Researcher: The starting design is a 74-residue minibinder against a cyclophilin-like domain-containing protein from Pseudomonadota.

Target sequence: MRIRITTTDQVFTAVLEDSETARDFASLLPIEVTLDDYNSTEKVADLPRRLSTAGAPDGADPVVGDIAYFAPWGNLAIYYRDFAWSRGLVRLGRLEGDASSLAAVEAGRARIEIIPED

Starting binder sequence: SNVREAFEEVLEYAKDLPPEDKREIMGRFFGGMFVKLRRLIKESEDEEERQKYIEEAKELRRLMMEWIKENKNQ

Predicted complex (target, then binder):
């Protein structure tokens, strides 16, 4: 399943994993969120509700381009730099293309939506 | 307040974890929530709403200082 993330300045596409948490995330779409920059490693956004983490590992080791859910807070996280293994982090999918350009995206509104398949 | 409720939910998630994991999770919560509140204060055009967020930021600071004190040597 492919999604589109439209920010003020750029449009990103991503592929979601085939997992319970990723399917639950997809069930929210389309949504509008506000991205904030956290720790110079990721953009974060609140979600309208918590996601199911049934069957998810205890944590994940994010790399550039990963889209993840941080279960303790219940937020979306999109990485533009690698980060250490984090307890409670659940992968949802990955950005396609050059994810490092996400670093330049200013805090602000973004729309996330499913890209229909033919 | 919404800050206190969020703090208690994250703390409940982390309560039985090793100290290093607990510190990482709580650090991400405090840091992330300060970023969010700073933005909300800047974006608010209603003075009453802005003051609400300022009071939430003060409460978050108080909760953070108390948590650090209680967990200083763990």
């Amino acid at each position: 399943m492919r999604i589109r993330i439209t920010t003020t300045d750029q449009v990103f596409t991503a592929v979601l994993e085939d997992s319970e948490t990723a399917r639950d995330f997809a069930s929210l779409l389309p949504i509008e969120v506000t991205l904030d920059d956290y720790n110079s490693t990721e953009k974060v956004a609140d979600l309208p509700r918590r996601l199911s983490t049934a069957g998810a590992p205890d944590g994940a080791d994010p790399v550039v381009g990963d889209i993840a859910y941080f279960a303790p807070w219940g937020n979306l996280a999109i990485y533009y730099r690698d980060f250490a293994w984090s307890r409670g982090l659940v992968r949802l999918g990955r950005l396609e293309g050059d994810a490092s350009s996400l670093a330049a995206v200013e805090a602000g509104r973004a729309r996330i939506e499913i890209i229909p398949e033919d | 307040s919404n800050v206190r409720e969020a703090f208690e939910e994250v703390l409940e998630y982390a309560k039985d974890l090793p100290p290093e994991d607990k510190r990482e999770i709580m650090g991400r919560f405090f840091g992330g929530m300060f970023v969010k509140l700073r933005r909300l204060i800047k974006e608010s055009e209603d003075e009453e709403e802005r003051q609400k967020y300022i009071e939430e930021a003060k409460e978050l600071r108080r909760l953070m200082m108390e948590w650090i004190k209680e967990n200083k040597n763990q």

How does the binder sit?

Modeller: Two of its helices face the target. The first passes the target's Arg50, Ala71 and Pro72. The second runs from the target's Arg87, across Phe70, Tyr38 and Trp73, to Asp36 and Asp46, with salt bridges toward both ends. All structures and outcomes here are computed predictions, plausible but not verified by measurement.

Researcher: With that as the working design, is editing the binder's Leu17 to Asp predicted to be an improvement?

Modeller: No, a large step backward. Leu17, in the loop between those helices, rests against the target's Arg87, and with Asp the binder has no reliable placement. An acid might seem a natural partner, but this spot probably favors nonpolar contact with the arginine's long side chain.

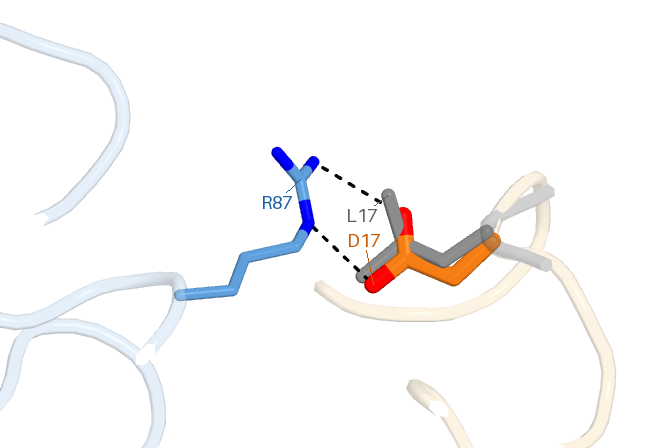
Binder Leu17 to Asp, with the old side chain gray, the new one orange and the target's Arg87 blue. The close-ups each come from a single predicted structure, whose polar contacts are dashed; the discussion ignores those that don't recur across predictions.

Researcher: Is the Lys36 to Arg design expected to bind the target worse?

Modeller: Yes, worse. Lys36, on the second helix, forms a salt bridge with the target's Asp46. Arg keeps the charge, yet the docking becomes uncertain, so its broader tip may fit less easily.

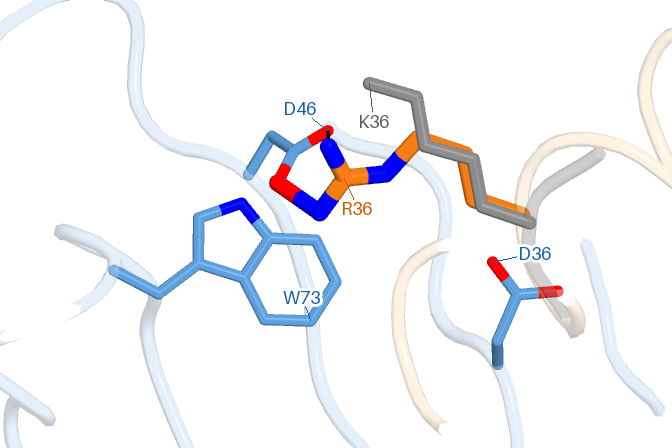
Binder Lys36 to Arg, with the target's Asp36, Asp46 and Trp73.

Researcher: Would Met33 to Gln be predicted to bind less well than the working design?

Modeller: Yes, far less well. Met33, on the second helix, lies against the target's Trp73, and Gln leaves no dependable binding arrangement. The two are similar in length, which suggests that a polar amide is a poor cover for that ring.

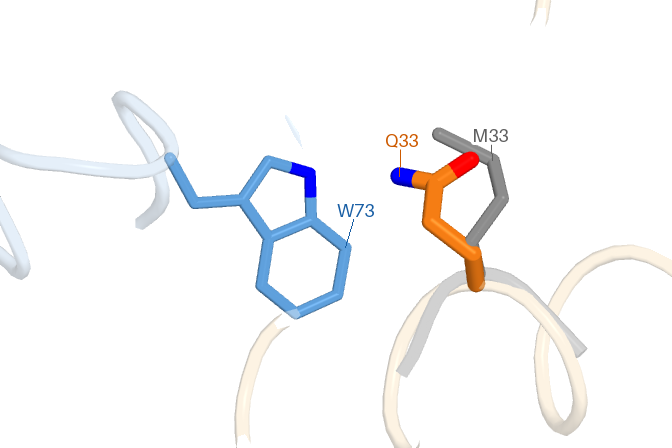
Binder Met33 to Gln beside the target's Trp73.

Researcher: Is Tyr13 to Phe a predicted improvement?

Modeller: No, a step backward. On the first helix, Tyr13 touches the target's Ala71 and Pro72. Phe keeps Pro72 but trades Ala71 for the target's Gly88. Removing the hydroxyl may let the ring shift, though these contacts don't show why that is worse.

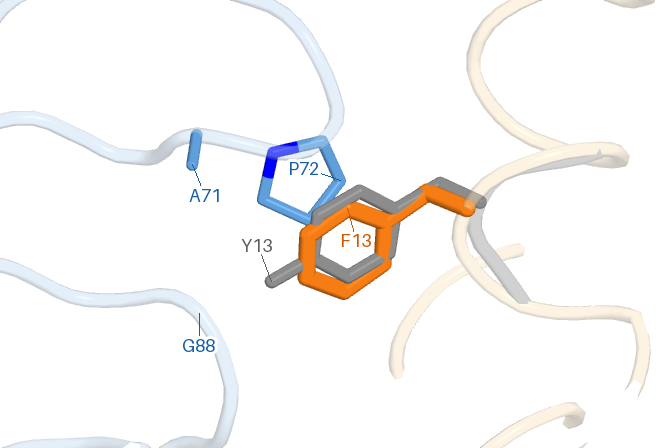
Binder Tyr13 to Phe, with the target's Ala71, Pro72 and Gly88.

Researcher: Is Arg39 to Asn expected to weaken binding?

Modeller: Yes, greatly. Arg39, on the second helix, lies along the target's Thr34 and Asp36 and forms a salt bridge with the latter. With Asn, the binder's position is unresolved. A short, neutral side chain presumably supplies neither the reach nor the charge.

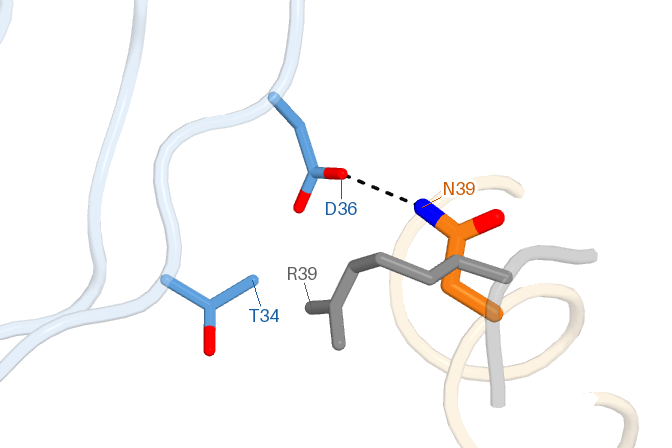
Binder Arg39 to Asn, with the target's Thr34 and Asp36.

Researcher: Would Phe29 to Lys bind less well in the predictions?

Modeller: Yes, much less well. Phe29, in the middle of the second helix, presses against the target's Trp73, and the Lys design finds no convincing fit. Putting a charge into this nonpolar contact is probably costly, since it must shed water.

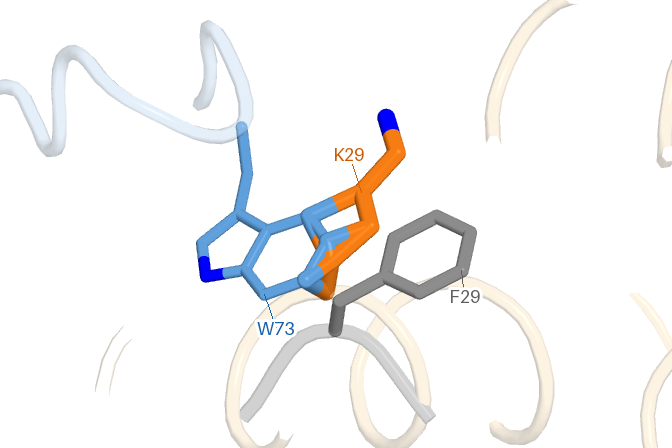
Binder Phe29 to Lys beside the target's Trp73.

Researcher: Is Phe29 to Tyr predicted to improve on the working design?

Modeller: No, it is a large step backward. The ring that meets the target's Trp73 is retained, yet the binder cannot be placed with confidence. The added hydroxyl may lack room or a hydrogen-bond partner. Together with Lys, this suggests the site tolerates polar groups poorly.

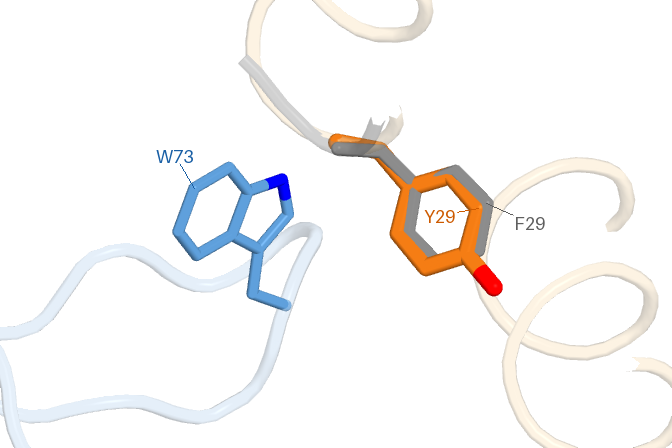
Binder Phe29 to Tyr beside the target's Trp73.

Researcher: Is the Ile25 to Thr design expected to bind worse?

Modeller: Yes, far worse. Ile25, on the second helix, nestles against the target's Phe70 and Pro72, while Thr gives no trustworthy complex. Thr branches in the same way but is smaller and polar, so it likely covers that hydrophobic patch poorly.

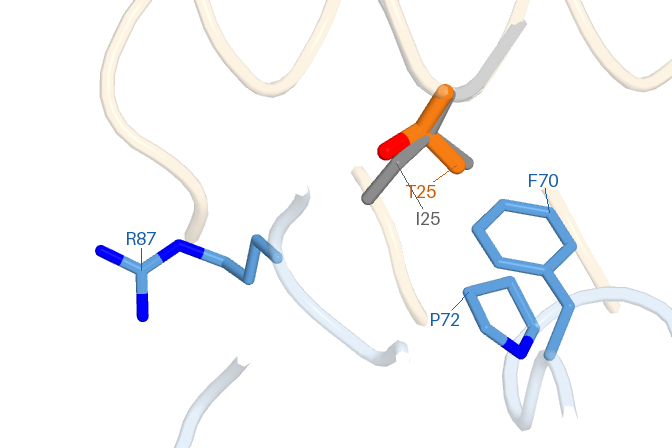
Binder Ile25 to Thr, laid onto the earlier design's pose, with the target's Phe70, Pro72 and Arg87.

Researcher: Would Gly32 to Leu be predicted to bind less well?

Modeller: No, it is predicted to bind better. Gly32, on the second helix, only grazes the target's Tyr38 and Trp73. Leu sits against both and reaches the target's Val44 and Phe70, apparently filling a hydrophobic hollow that glycine leaves empty. The binder's Ile25 also gains contact with the target's Arg87. This becomes the working design.

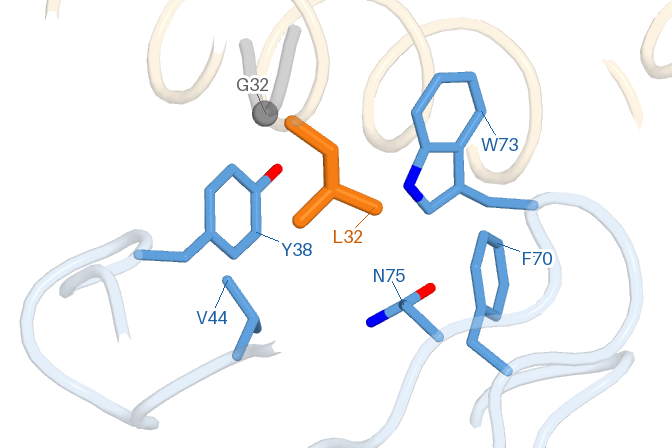
Binder Gly32 to Leu, with the target's Tyr38, Val44, Phe70 and Trp73.

Researcher: With Leu32 in place, is Arg39 to Lys a predicted improvement?

Modeller: No, a large step backward. Arg39 still meets the target's Thr34 and pairs with its Asp36, whereas Lys leaves the docking in doubt. Positive charge alone seems insufficient. Arginine's longer reach and flat tip, which can donate several hydrogen bonds, may matter too.

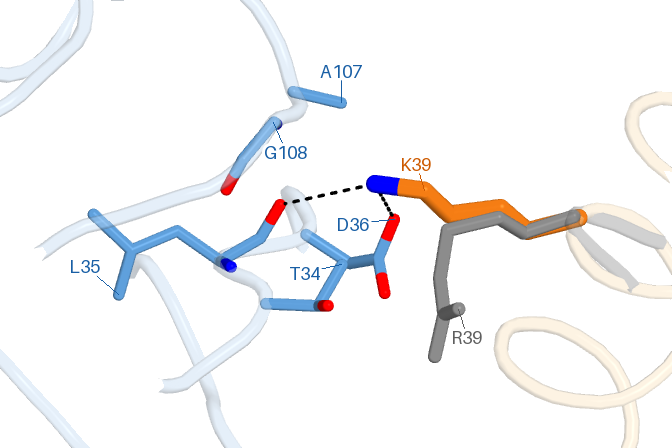
Binder Arg39 to Lys, with target residues including Thr34, Leu35 and Asp36.

Researcher: Is Arg28 to Leu expected to make binding worse?

Modeller: Yes, far worse. Arg28, on the second helix, lies against the target's Tyr38 and Phe70, and Leu yields no settled arrangement. In the starting design, Arg28 also makes a salt bridge to the target's Glu42 and a hydrogen bond to its Tyr79. Leu may be too short and nonpolar for these mixed surroundings.

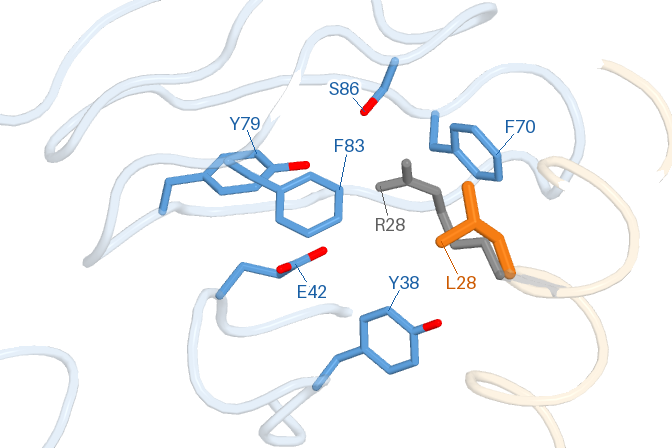
Binder Arg28 to Leu, with the target's Tyr38, Glu42, Phe70 and Tyr79.

Researcher: Would Arg39 to Asn, now alongside Leu32, be predicted to bind less well?

Modeller: Yes, again far less well. No reliable interface emerges once the arginine facing the target's Thr34 and Asp36 is gone. The extra packing from the binder's Leu32 does not appear to compensate.

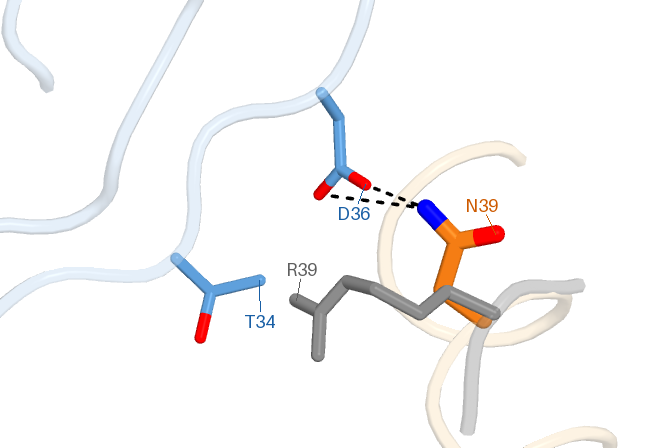
Binder Arg39 to Asn beside the target's Thr34 and Asp36.

Researcher: Is Ala6 to Trp predicted to be an improvement?

Modeller: No, a step backward. Ala6, on the first helix, already touches the target's Trp73. The much larger side chain touches that same residue and gains no other partner, so its bulk may simply crowd the site.

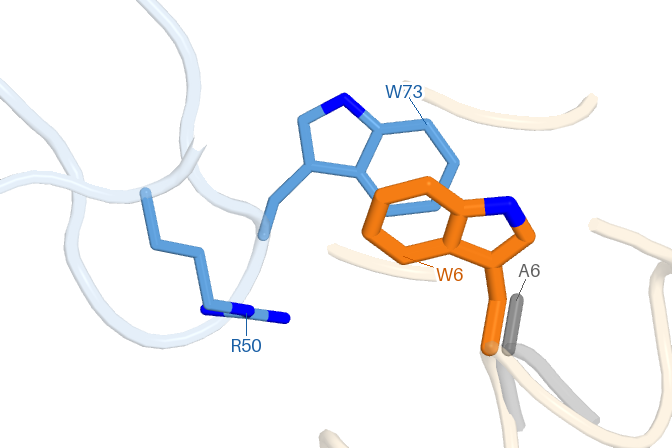
Binder Ala6 to Trp, with the target's Arg50 and Trp73.

Researcher: Is the Val35 to Tyr design expected to bind worse?

Modeller: Yes, much worse. Val35, on the second helix, rests on the target's Asp36, and with Tyr it is unclear how the binder would sit. A long aromatic side chain may not fit where the helix passes this target strand.

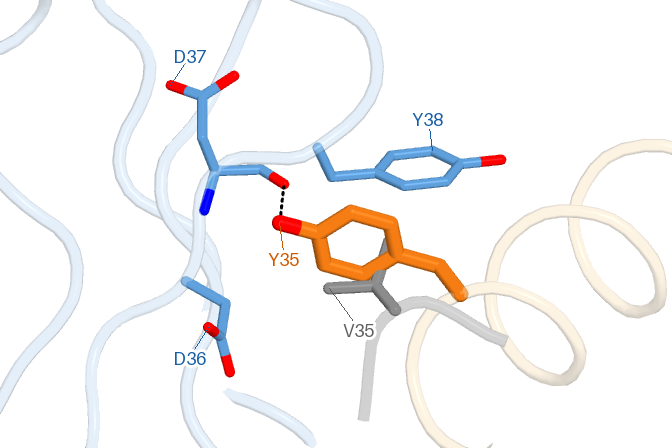
Binder Val35 to Tyr, with the target's Asp36, Asp37 and Tyr38.

Researcher: Would Phe29 to Leu bind less well, as modelled?

Modeller: Yes, less well. Leu keeps the contact with the target's Trp73 and adds its Phe70 and Pro72. However, the binder's Val10 and Ile25 both lose the target's Pro72, and the binder's Asp21 stops packing against the target's Arg87. The local gain seems to unsettle the wider fit. Leu costs less than Lys or Tyr, consistent with a preference for nonpolar side chains.

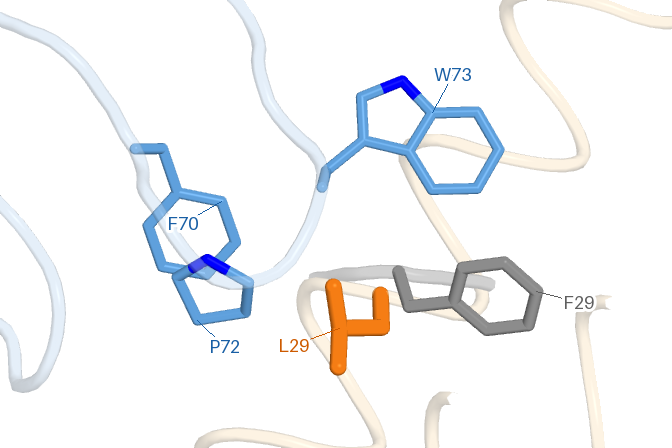
Binder Phe29 to Leu, with the target's Phe70, Pro72 and Trp73.

Researcher: Is Ala6 to Met predicted to improve on the working design?

Modeller: No, it is a step backward. Like Ala, Met contacts only the target's Trp73. Since a flexible chain and a rigid ring both fare worse here, size is the likelier problem than shape.

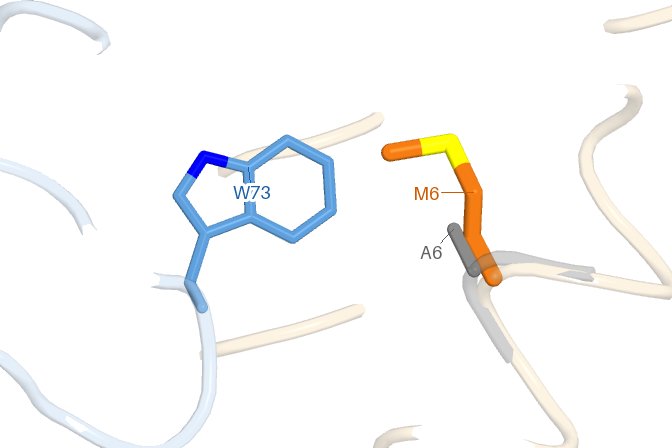
Binder Ala6 to Met beside the target's Trp73.

Researcher: Is Arg28 to Val expected to weaken binding?

Modeller: Yes, greatly. Where Arg28 stretches across the target's Tyr38 and Phe70, Val leaves the binder without a well-defined position. As with Leu, a shorter hydrocarbon side chain probably cannot replace a long stem with a charged end.

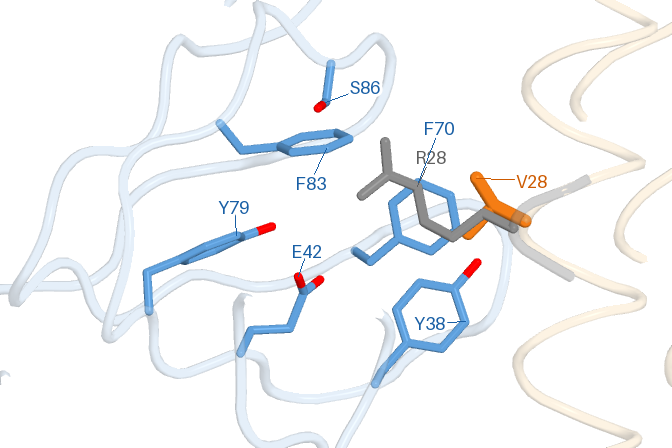
Binder Arg28 to Val, with the target's Tyr38, Glu42, Phe70 and Tyr79.

Researcher: Would Val10 to Tyr be predicted to bind less well?

Modeller: Yes, far less well. Val10, on the first helix, sits against the target's Pro72, and Tyr produces no credible docking. The large ring may hold the helix away from that target loop.

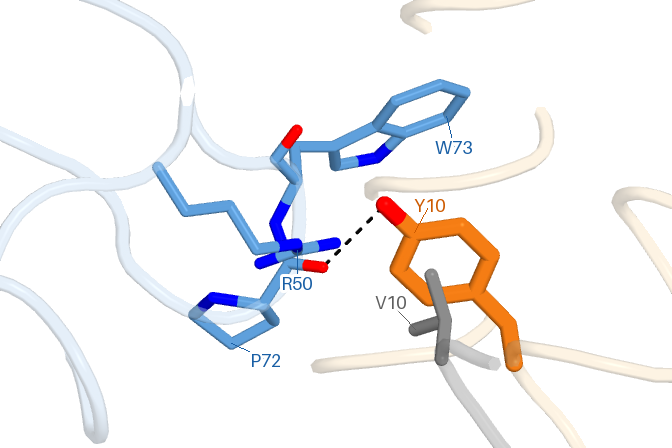
Binder Val10 to Tyr, with the target's Arg50, Pro72 and Trp73.

Researcher: Is Ala6 to Gly a predicted improvement?

Modeller: Yes, a large one. Gly only brushes the target's Trp73, which Ala rests against, but the binder's Val10 now reaches that ring. Removing the methyl group may let the helix and ring settle together, which fits the setbacks with Trp and Met. Glycine usually costs helix stability, yet the fit seems to matter more here. The edit joins the working design.

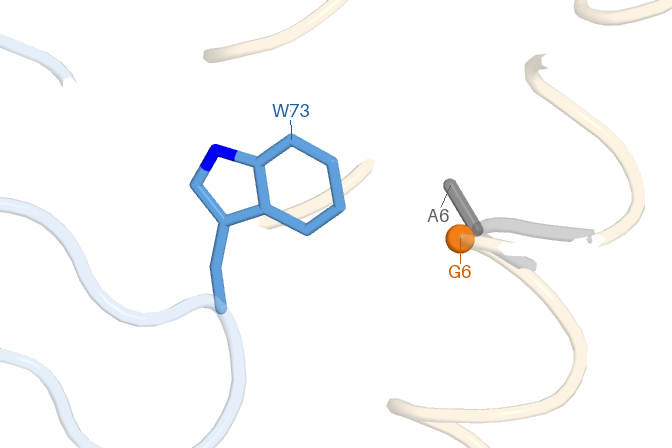
Binder Ala6 to Gly beside the target's Trp73.

Researcher: Which design is best overall?

Modeller: The one carrying Gly32 to Leu and Ala6 to Gly, with no other edits. It is predicted to bind far better than the starting design, and its interface is modelled with confidence.

Final binder sequence: SNVREGFEEVLEYAKDLPPEDKREIMGRFFGLMFVKLRRLIKESEDEEERQKYIEEAKELRRLMMEWIKENKNQ

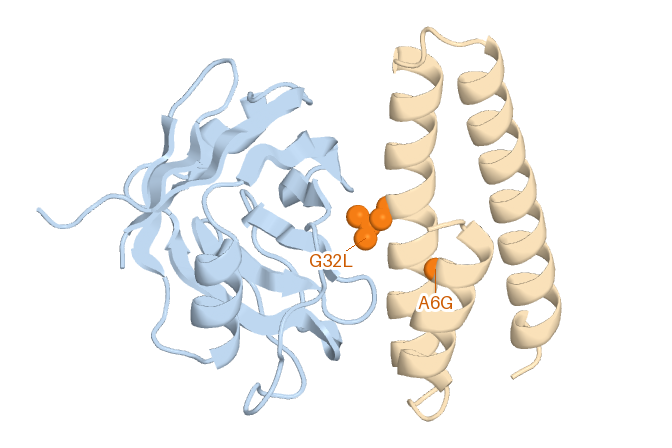
The whole final complex, with the target pale blue, the binder pale orange and the changes at binder positions 6 and 32 as orange spheres.

Researcher: What does this target want from a binder?

Modeller: The predictions favor a close-fitting nonpolar center over the target's Phe70, Pro72 and Trp73, supplied by the binder's Val10, Ile25, Phe29 and Met33. They favor adding bulk at binder position 32, where Leu also reaches the target's Tyr38 and Val44, and removing it at position 6, where Gly does best. Elsewhere on the binder, Tyr is preferred to Phe at 13, and Leu to Asp at 17.

Around that center, they favor particular positive side chains facing the target's acids: binder Arg28 at target Glu42, binder Lys36 at target Asp46, and binder Arg39 at target Asp36. The binder's Glu9 and Asp21 pair with the target's Arg50 and Arg87, and binder Glu24 hydrogen-bonds to target Ser86, though no edit tests these.

On the binder, the predictions argue against polar groups at 25, 29 and 33, bulky side chains at 6, 10 and 35, shorter neutral ones at 28 and 39, and treating Lys and Arg as interchangeable at 36 or 39.